Nanobody edits against a WGR domain-containing protein

The target was a WGR domain-containing protein from Burkholderiales, possibly a single domain of a longer chain. The binding site centred on a helix that mixed hydrophobic, polar and charged side chains, flanked by loops and a strand. All structures here were modelled, so every effect on binding should be read as a prediction rather than a measurement.

Target sequence: MNITSANALSVGKYLLSPLIKLTESGQYAASVSVRSGRGSGTHDRIFRFTPFFATREEATLYALTQGRSFVRQAT

Starting nanobody: EVQLVESGGGLVQPGRSLTLSCAASGFTISQYYNGWYRQAPGKQRELVAAILEDLTHYADSVKGRFTISRDNAKNSIYLQMNSLRPEDTALYYCAAIDFVQRNKSYWGQGTQVTVSS

Modelled complex:
Amino acid sequence: MNITSANALSVGKYLLSPLIKLTESGQYAASVSVRSGRGSGTHDRIFRFTPFFATREEATLYALTQGRSFVRQAT
Amino acid sequence: EVQLVESGGGLVQPGRSLTLSCAASGFTISQYYNGWYRQAPGKQRELVAAILEDLTHYADSVKGRFTISRDNAKNSIYLQMNSLRPEDTALYYCAAIDFVQRNKSYWGQGTQVTVSS
């Protein structure tokens, strides 16, 4: 897998970046940024996921796999 | 009848290798997030390696030494542990986690790995 930042994943022309937030409950919420294009023509969509996670690593892996599945089906 | 069973632990000298196995029965392991966790005495349980689909993650302390893999035909996951160190001594657990329906997650009872001269 192509990873261009600490946790980002390249899928074809798309760059998937996990967006992980520690909530007040001590659990992690997960979203993924799906970015395509280059320069000023970039498109960025954010998908929010409903599960909460005990660790950042769990949330990261989930966000990337869900984002990749979305890219492969929807686009 | 649904269970995860770890095996392959033992006592080994530093620098040696072990392969841990985790066999699932009663469910399809590849449909879950799969992880190896470990807990040393007096420490909190920590994630060692995880796999979901074909994406993997490793704790920094084991990168380059440990490899997680899955064999869908055997409904099993594995942890290849190379260049073992005394600090790898712990009880190792296999898990199959459903983040949407947490009550459908499974944990093994653990297999002990002891690295000592």

Residues are numbered sequentially along each chain, not by an antibody scheme. At the start, the nanobody's Tyr33 in CDR1 and Phe99 in CDR3 lay against the helix around target Glu58, while CDR2 stretched from target Glu57 to Arg68. Each mutant was built from and compared with the best design so far, called the template.

The first mutant changed Leu55 to Phe in CDR2, and computed binding went down. The leucine had nestled among target Leu9, Leu64, Thr65 and Arg68, whereas the mutant could not be placed reliably. An aromatic ring may have been too bulky for that space.

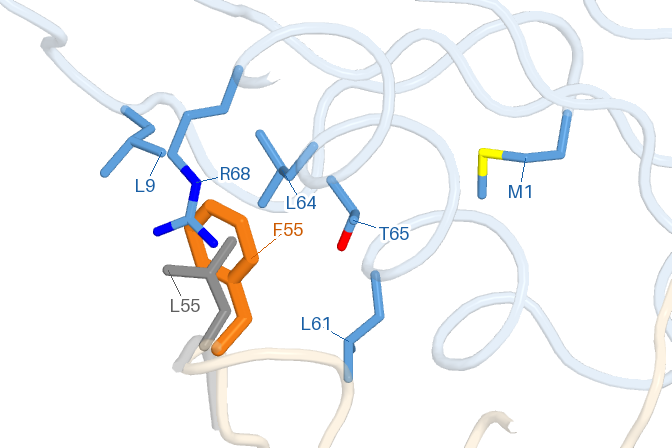
Leu55 to Phe near target Leu9, Leu64, Thr65 and Arg68, with the old side chain gray, the new one orange and target residues blue. These views use one predicted model apiece and draw its polar contacts as dashes; the description keeps to bonds found in a majority of the models.

Leu52 to Lys, also in CDR2, was predicted to strengthen binding greatly. Both side chains touched target Leu61 and Thr65, but the surroundings shifted. Binder Tyr33 left target Glu58, settled against Tyr62 and Thr65, and hydrogen-bonded to Gln66, while binder Leu47 and Glu53 each gave up some packing. Lysine's unbranched chain may have preserved the hydrophobic contact while leaving Tyr33 more room. This mutant became the template.

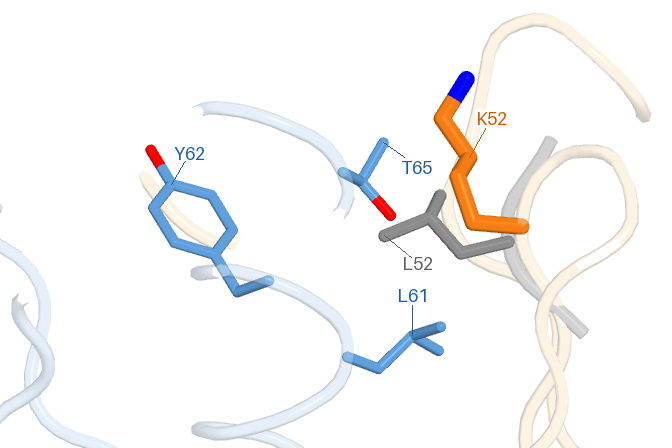
Leu52 to Lys beside target Leu61, Tyr62 and Thr65.

With Tyr33 to Ile and Phe99 to Leu together, computed binding fell sharply. Tyr33 had rested on the helix, and Phe99 on target Pro51, Phe53, Glu58 and Tyr62. No dependable complex emerged without them. Smaller aliphatic side chains probably covered these surfaces poorly, though the loss could not be assigned to either edit.

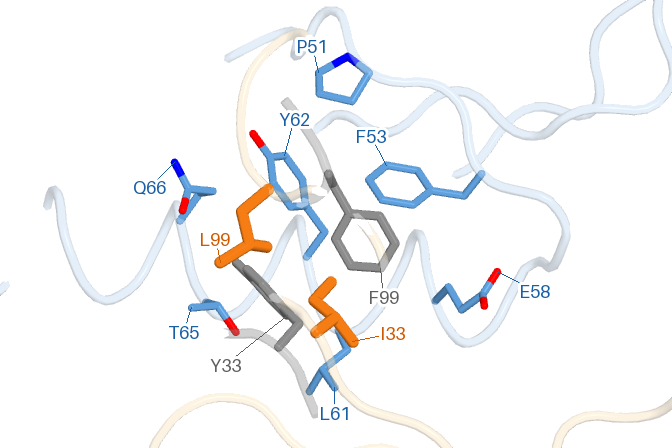
Tyr33 to Ile and Phe99 to Leu, with target Phe53, Glu58, Leu61, Tyr62 and Gln66.

Pairing Tyr33 to Met with Tyr58 to His in CDR2 was predicted to weaken binding greatly. Methionine touched target Glu58 and Leu61 but lost the tyrosine's hold on Tyr62, Thr65 and Gln66. Binder position 58 only grazed the target before and after, making the missing Tyr33 the likelier cause, although neither edit was tested alone.

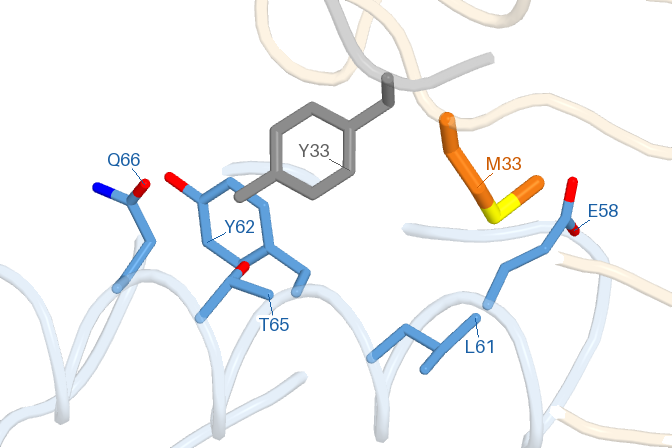
Tyr33 to Met among target Glu58, Leu61, Tyr62, Thr65 and Gln66.

Ile51 to Val in CDR2 lowered computed binding. Both residues merely brushed target Leu61, and binder Leu47 gained a contact with target Glu57, so the contacts did not explain the decline.

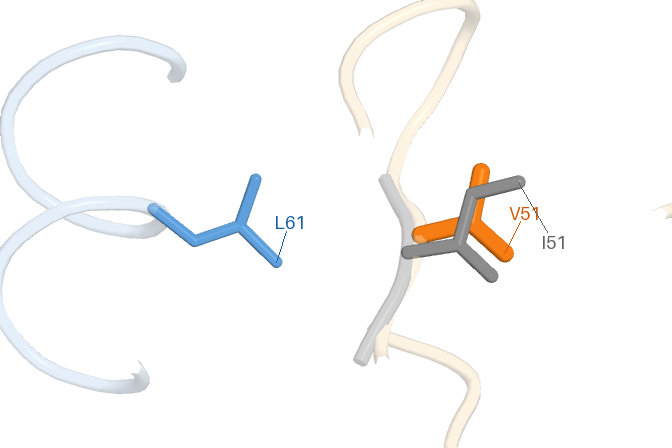
Ile51 to Val near target Leu61.

Phe99 to Asp was predicted to weaken binding severely. The ring had sat against target Pro51, Phe53, Glu58 and Tyr62, and the mutant had no convincing placement. Aspartate presumably left that largely hydrophobic patch uncovered while bringing a negative charge toward target Glu58.

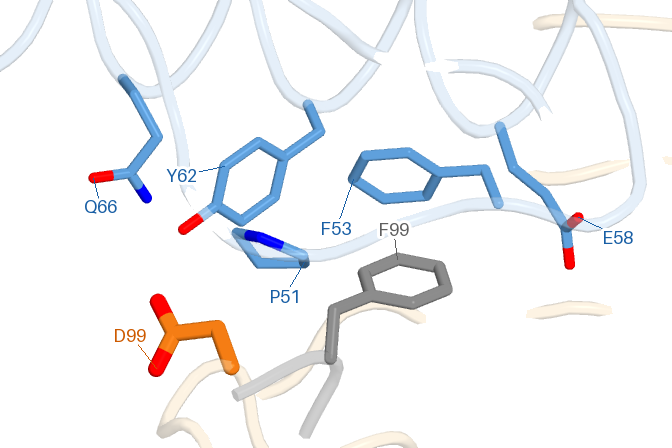
Phe99 to Asp, overlaid on the template's pose, with target Pro51, Phe53, Glu58 and Tyr62.

Changing Asp54 to Leu in CDR2 sent computed binding far down. The aspartate had formed a salt bridge with target Arg68, which leucine cannot do, and the modelled complex became uncertain. The charge pair appeared to help anchor this end of the interface.

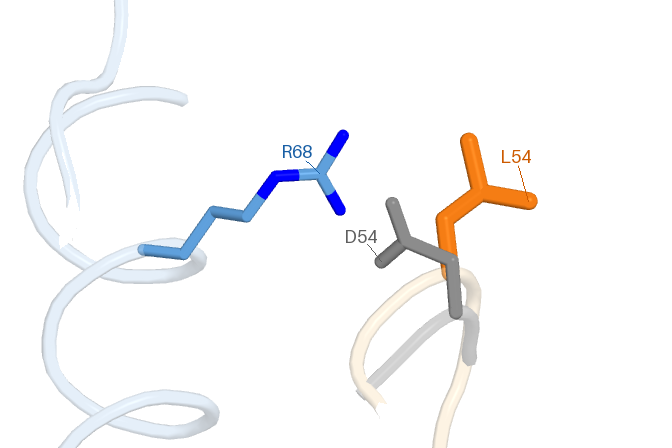
Asp54 to Leu beside target Arg68.

Thr56 to Asp in CDR2 raised computed binding. Neither residue did more than skim target Leu61, but binder Tyr33 gained a hydrogen bond to target Thr65, and binder His57 came against target Leu61. The benefit therefore seemed indirect. Asp56 joined Lys52 in the template.

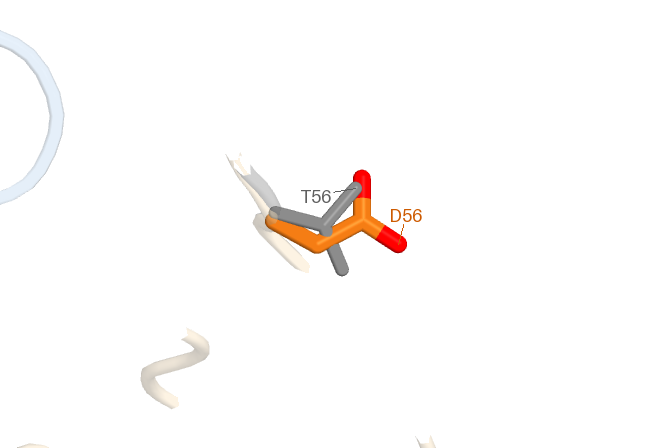
Thr56 to Asp, with no target residue near enough to be drawn.

The next mutant combined Lys52 to Leu with Asn103 to Gln in CDR3, and computed binding dropped steeply. Position 52 still touched target Leu61 and Thr65, and position 103 made no lasting target contact in either form. Binder Tyr33, however, slipped from target Tyr62 and Thr65 back to Glu58. Although two edits were involved, this fitted the idea that Lys52 helped position Tyr33.

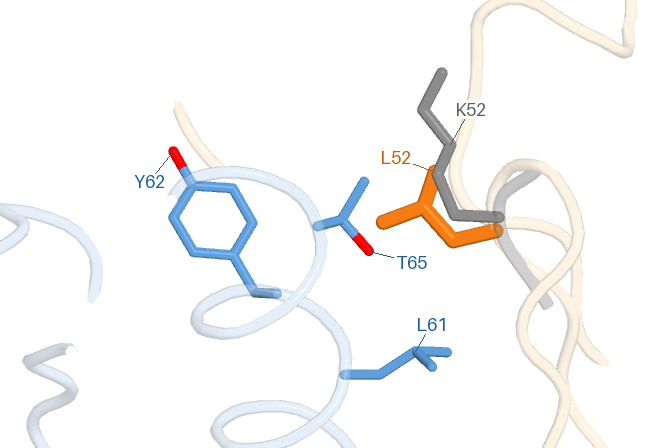
Lys52 to Leu beside target Leu61, Tyr62 and Thr65.

His57 to Asn in CDR2 was predicted to weaken binding substantially. Histidine had leaned on target Glu57, Thr60 and Leu61, and the mutant gave no trustworthy arrangement. In this template, the smaller asparagine apparently could not replace the ring's packing.

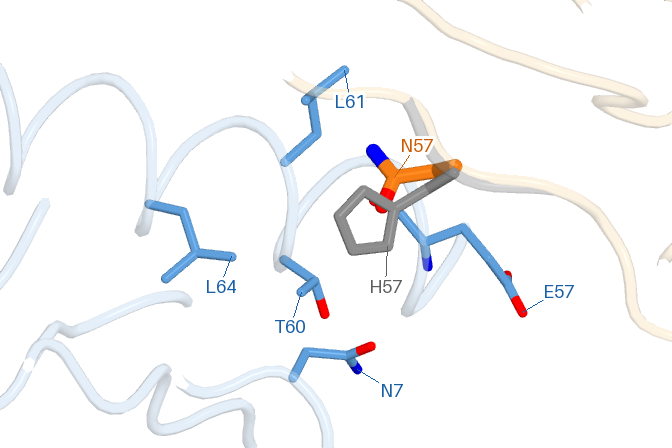
His57 to Asn, overlaid on the template's pose, near target Glu57, Thr60 and Leu61.

When Asp56 to Thr and His57 to Asn were made together, computed binding went up. Thr56 formed a backbone-to-backbone hydrogen bond with target Ile3, while Asn57 touched target Ile3 and Glu57 and hydrogen-bonded to the latter's backbone. These contacts seemingly outweighed the losses, which included the hydrogen bond from Tyr33 to target Thr65 and the contact of Lys52 with target Leu61.

This mutant differed from the previous one only at position 56, so Asn57 was favored beside threonine and disfavored beside aspartate. Threonine's preference for extended backbones may have helped CDR2 pair with the target's N-terminal segment. Both edits were carried into the template.

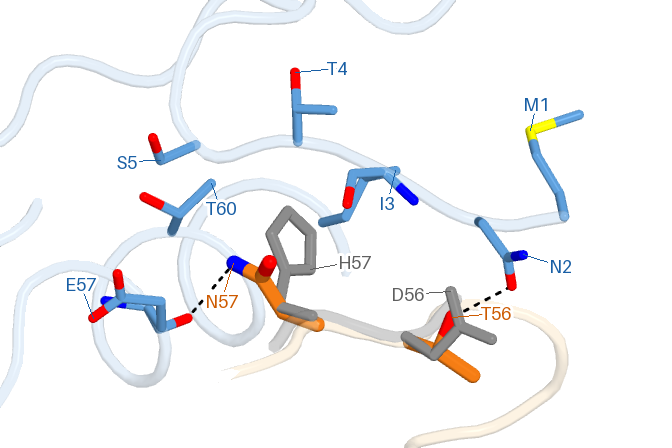
Asp56 to Thr and His57 to Asn, with target Met1 through Ser5, Glu57 and Thr60.

Asn57 to Tyr brought a large fall in computed binding. Tyrosine still touched target Glu57 but lost the hydrogen bond to its backbone and the contact with Ile3. Binder Tyr37 also stopped packing against target Glu58. The large ring probably fitted poorly between the helix and the N-terminal segment.

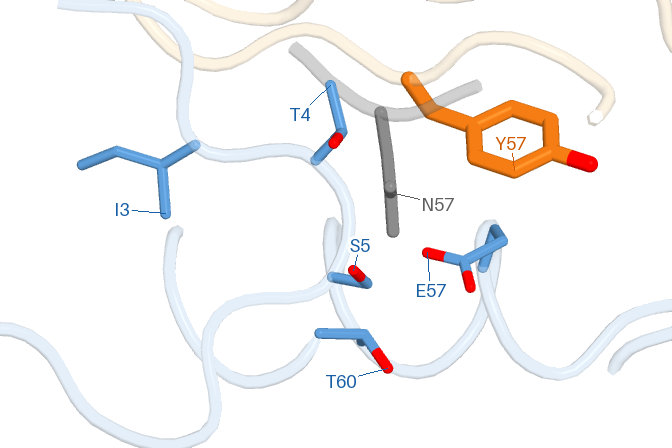
Asn57 to Tyr near target Ile3, Glu57 and Thr60.

Ala50 to Met in CDR2 left computed binding essentially unchanged. Alanine had scarcely reached target Leu61, whereas methionine lay against both Glu58 and Leu61. There seemed to be room for a longer side chain, but added contact alone brought no gain, and the template kept alanine.

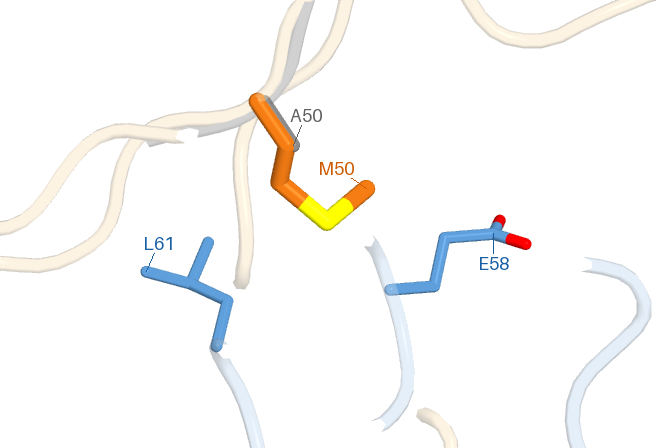
Ala50 to Met beside target Glu58 and Leu61.

Asp54 to Val was predicted to weaken binding. In this template, the aspartate made a backbone hydrogen bond with target Met1 as well as its salt bridge with Arg68. Valine kept neither and only grazed the arginine. Binder Leu55 also lost target Arg68, and Phe99 lost target Pro51. As with leucine, a hydrophobic side chain seemed a poor substitute for the charge.

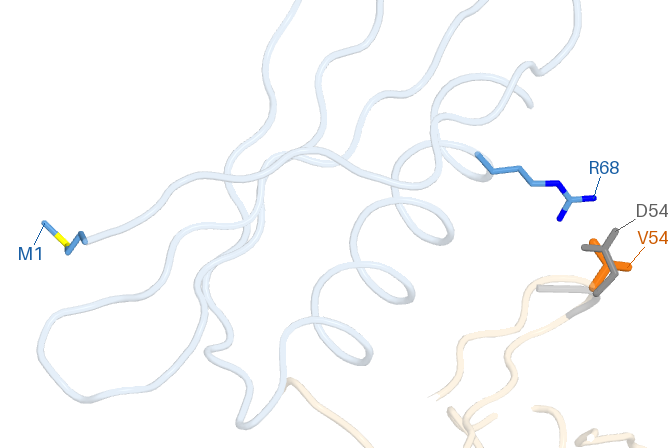
Asp54 to Val with target Met1 and Arg68.

With Leu55 to Gln, computed binding went down sharply. Leucine had been tucked against target Met1, Leu9, Leu64 and Arg68, and the mutant found no reliable fit. A polar amide was probably ill suited to these mostly greasy surroundings.

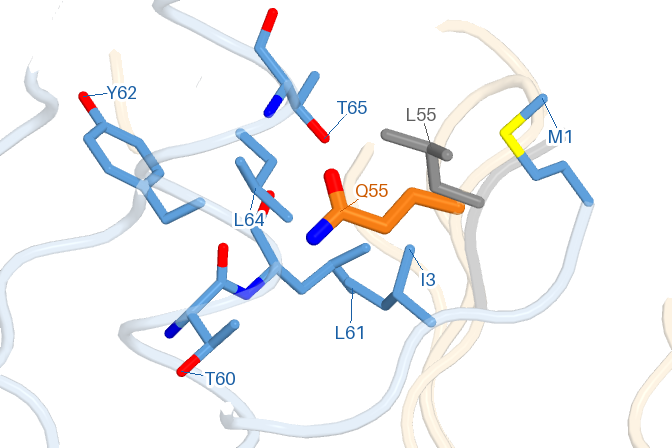
Leu55 to Gln, overlaid on the template's pose, near target Met1, Ile3, Leu61 and Leu64.

Combining Tyr33 to Val with Asn57 to His was predicted to weaken binding greatly. Tyr33 had gripped the helix and Asn57 had linked target Ile3 and Glu57, but the mutant's placement was too uncertain to read. Earlier templates had tolerated His57, which pointed toward the small valine without isolating its effect.

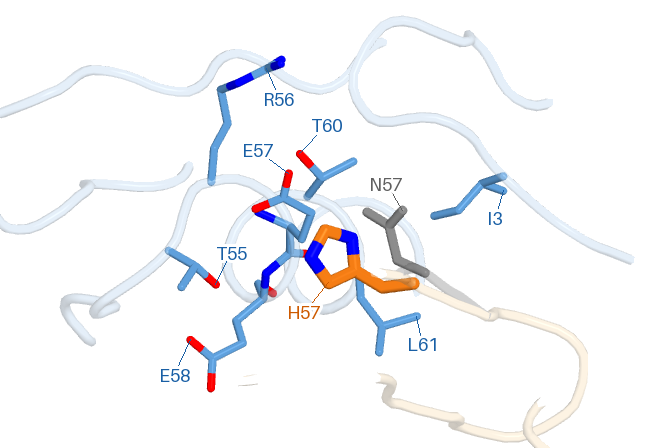
Asn57 to His, overlaid on the template's pose, near target Ile3, Glu57, Thr60 and Leu61.

Tyr33 to Trp cut computed binding by a wide margin. Tryptophan still covered target Leu61, Tyr62 and Thr65, and it touched Gln66 without hydrogen-bonding to it. An aromatic ring alone was apparently insufficient, suggesting that tyrosine's hydroxyl, its size or both mattered.

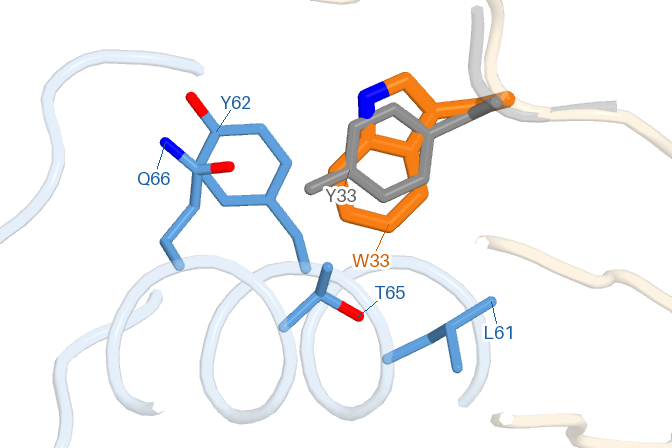
Tyr33 to Trp among target Leu61, Tyr62, Thr65 and Gln66.

The best design overall differed from the start by Leu52 to Lys and His57 to Asn, with position 56 back at threonine. It was predicted to bind far more strongly than the starting nanobody, and its interface was modelled with confidence.

Final nanobody: EVQLVESGGGLVQPGRSLTLSCAASGFTISQYYNGWYRQAPGKQRELVAAIKEDLTNYADSVKGRFTISRDNAKNSIYLQMNSLRPEDTALYYCAAIDFVQRNKSYWGQGTQVTVSS

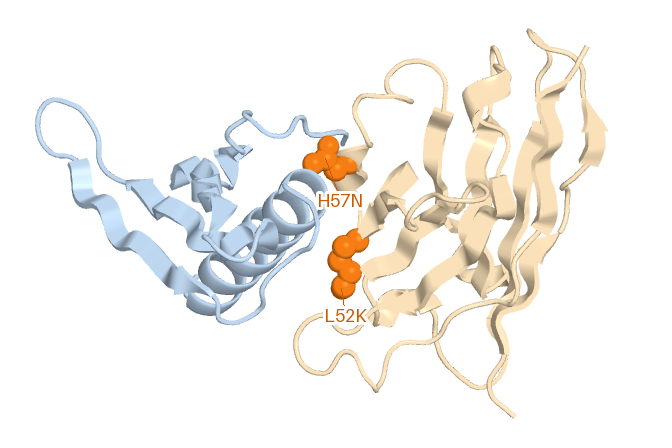
The whole final complex, with the target pale blue, the binder pale orange and side chains that differ from the start as orange spheres.

Against this target, the predictions favored two aromatic anchors on the binder. Tyr33 lay along the helix and hydrogen-bonded to target Gln66, while Phe99 covered the patch around target Phe53 and Tyr62. In CDR2, they favored lysine over leucine at 52, an aspartate at 54 facing target Arg68, and a leucine at 55 against target Leu9 and Leu64. Thr56 and Asn57 worked as a pair along the target's N-terminal segment. Further contacts, never tested by an edit, ran from binder Glu53 to target Arg68, from binder Tyr37 and Leu47 to target Glu58, and from binder Arg102 to the backbone of target Phe52.

The predictions argued against replacing binder Tyr33, even with another aromatic, and against shortening Ile51. They also disfavored a negative charge at 99, hydrophobic residues at 54, a bulky or polar residue at 55, and tyrosine at 57. Binder positions 56 and 57 were best chosen together, since aspartate at 56 raised computed binding beside histidine but lowered it sharply beside asparagine.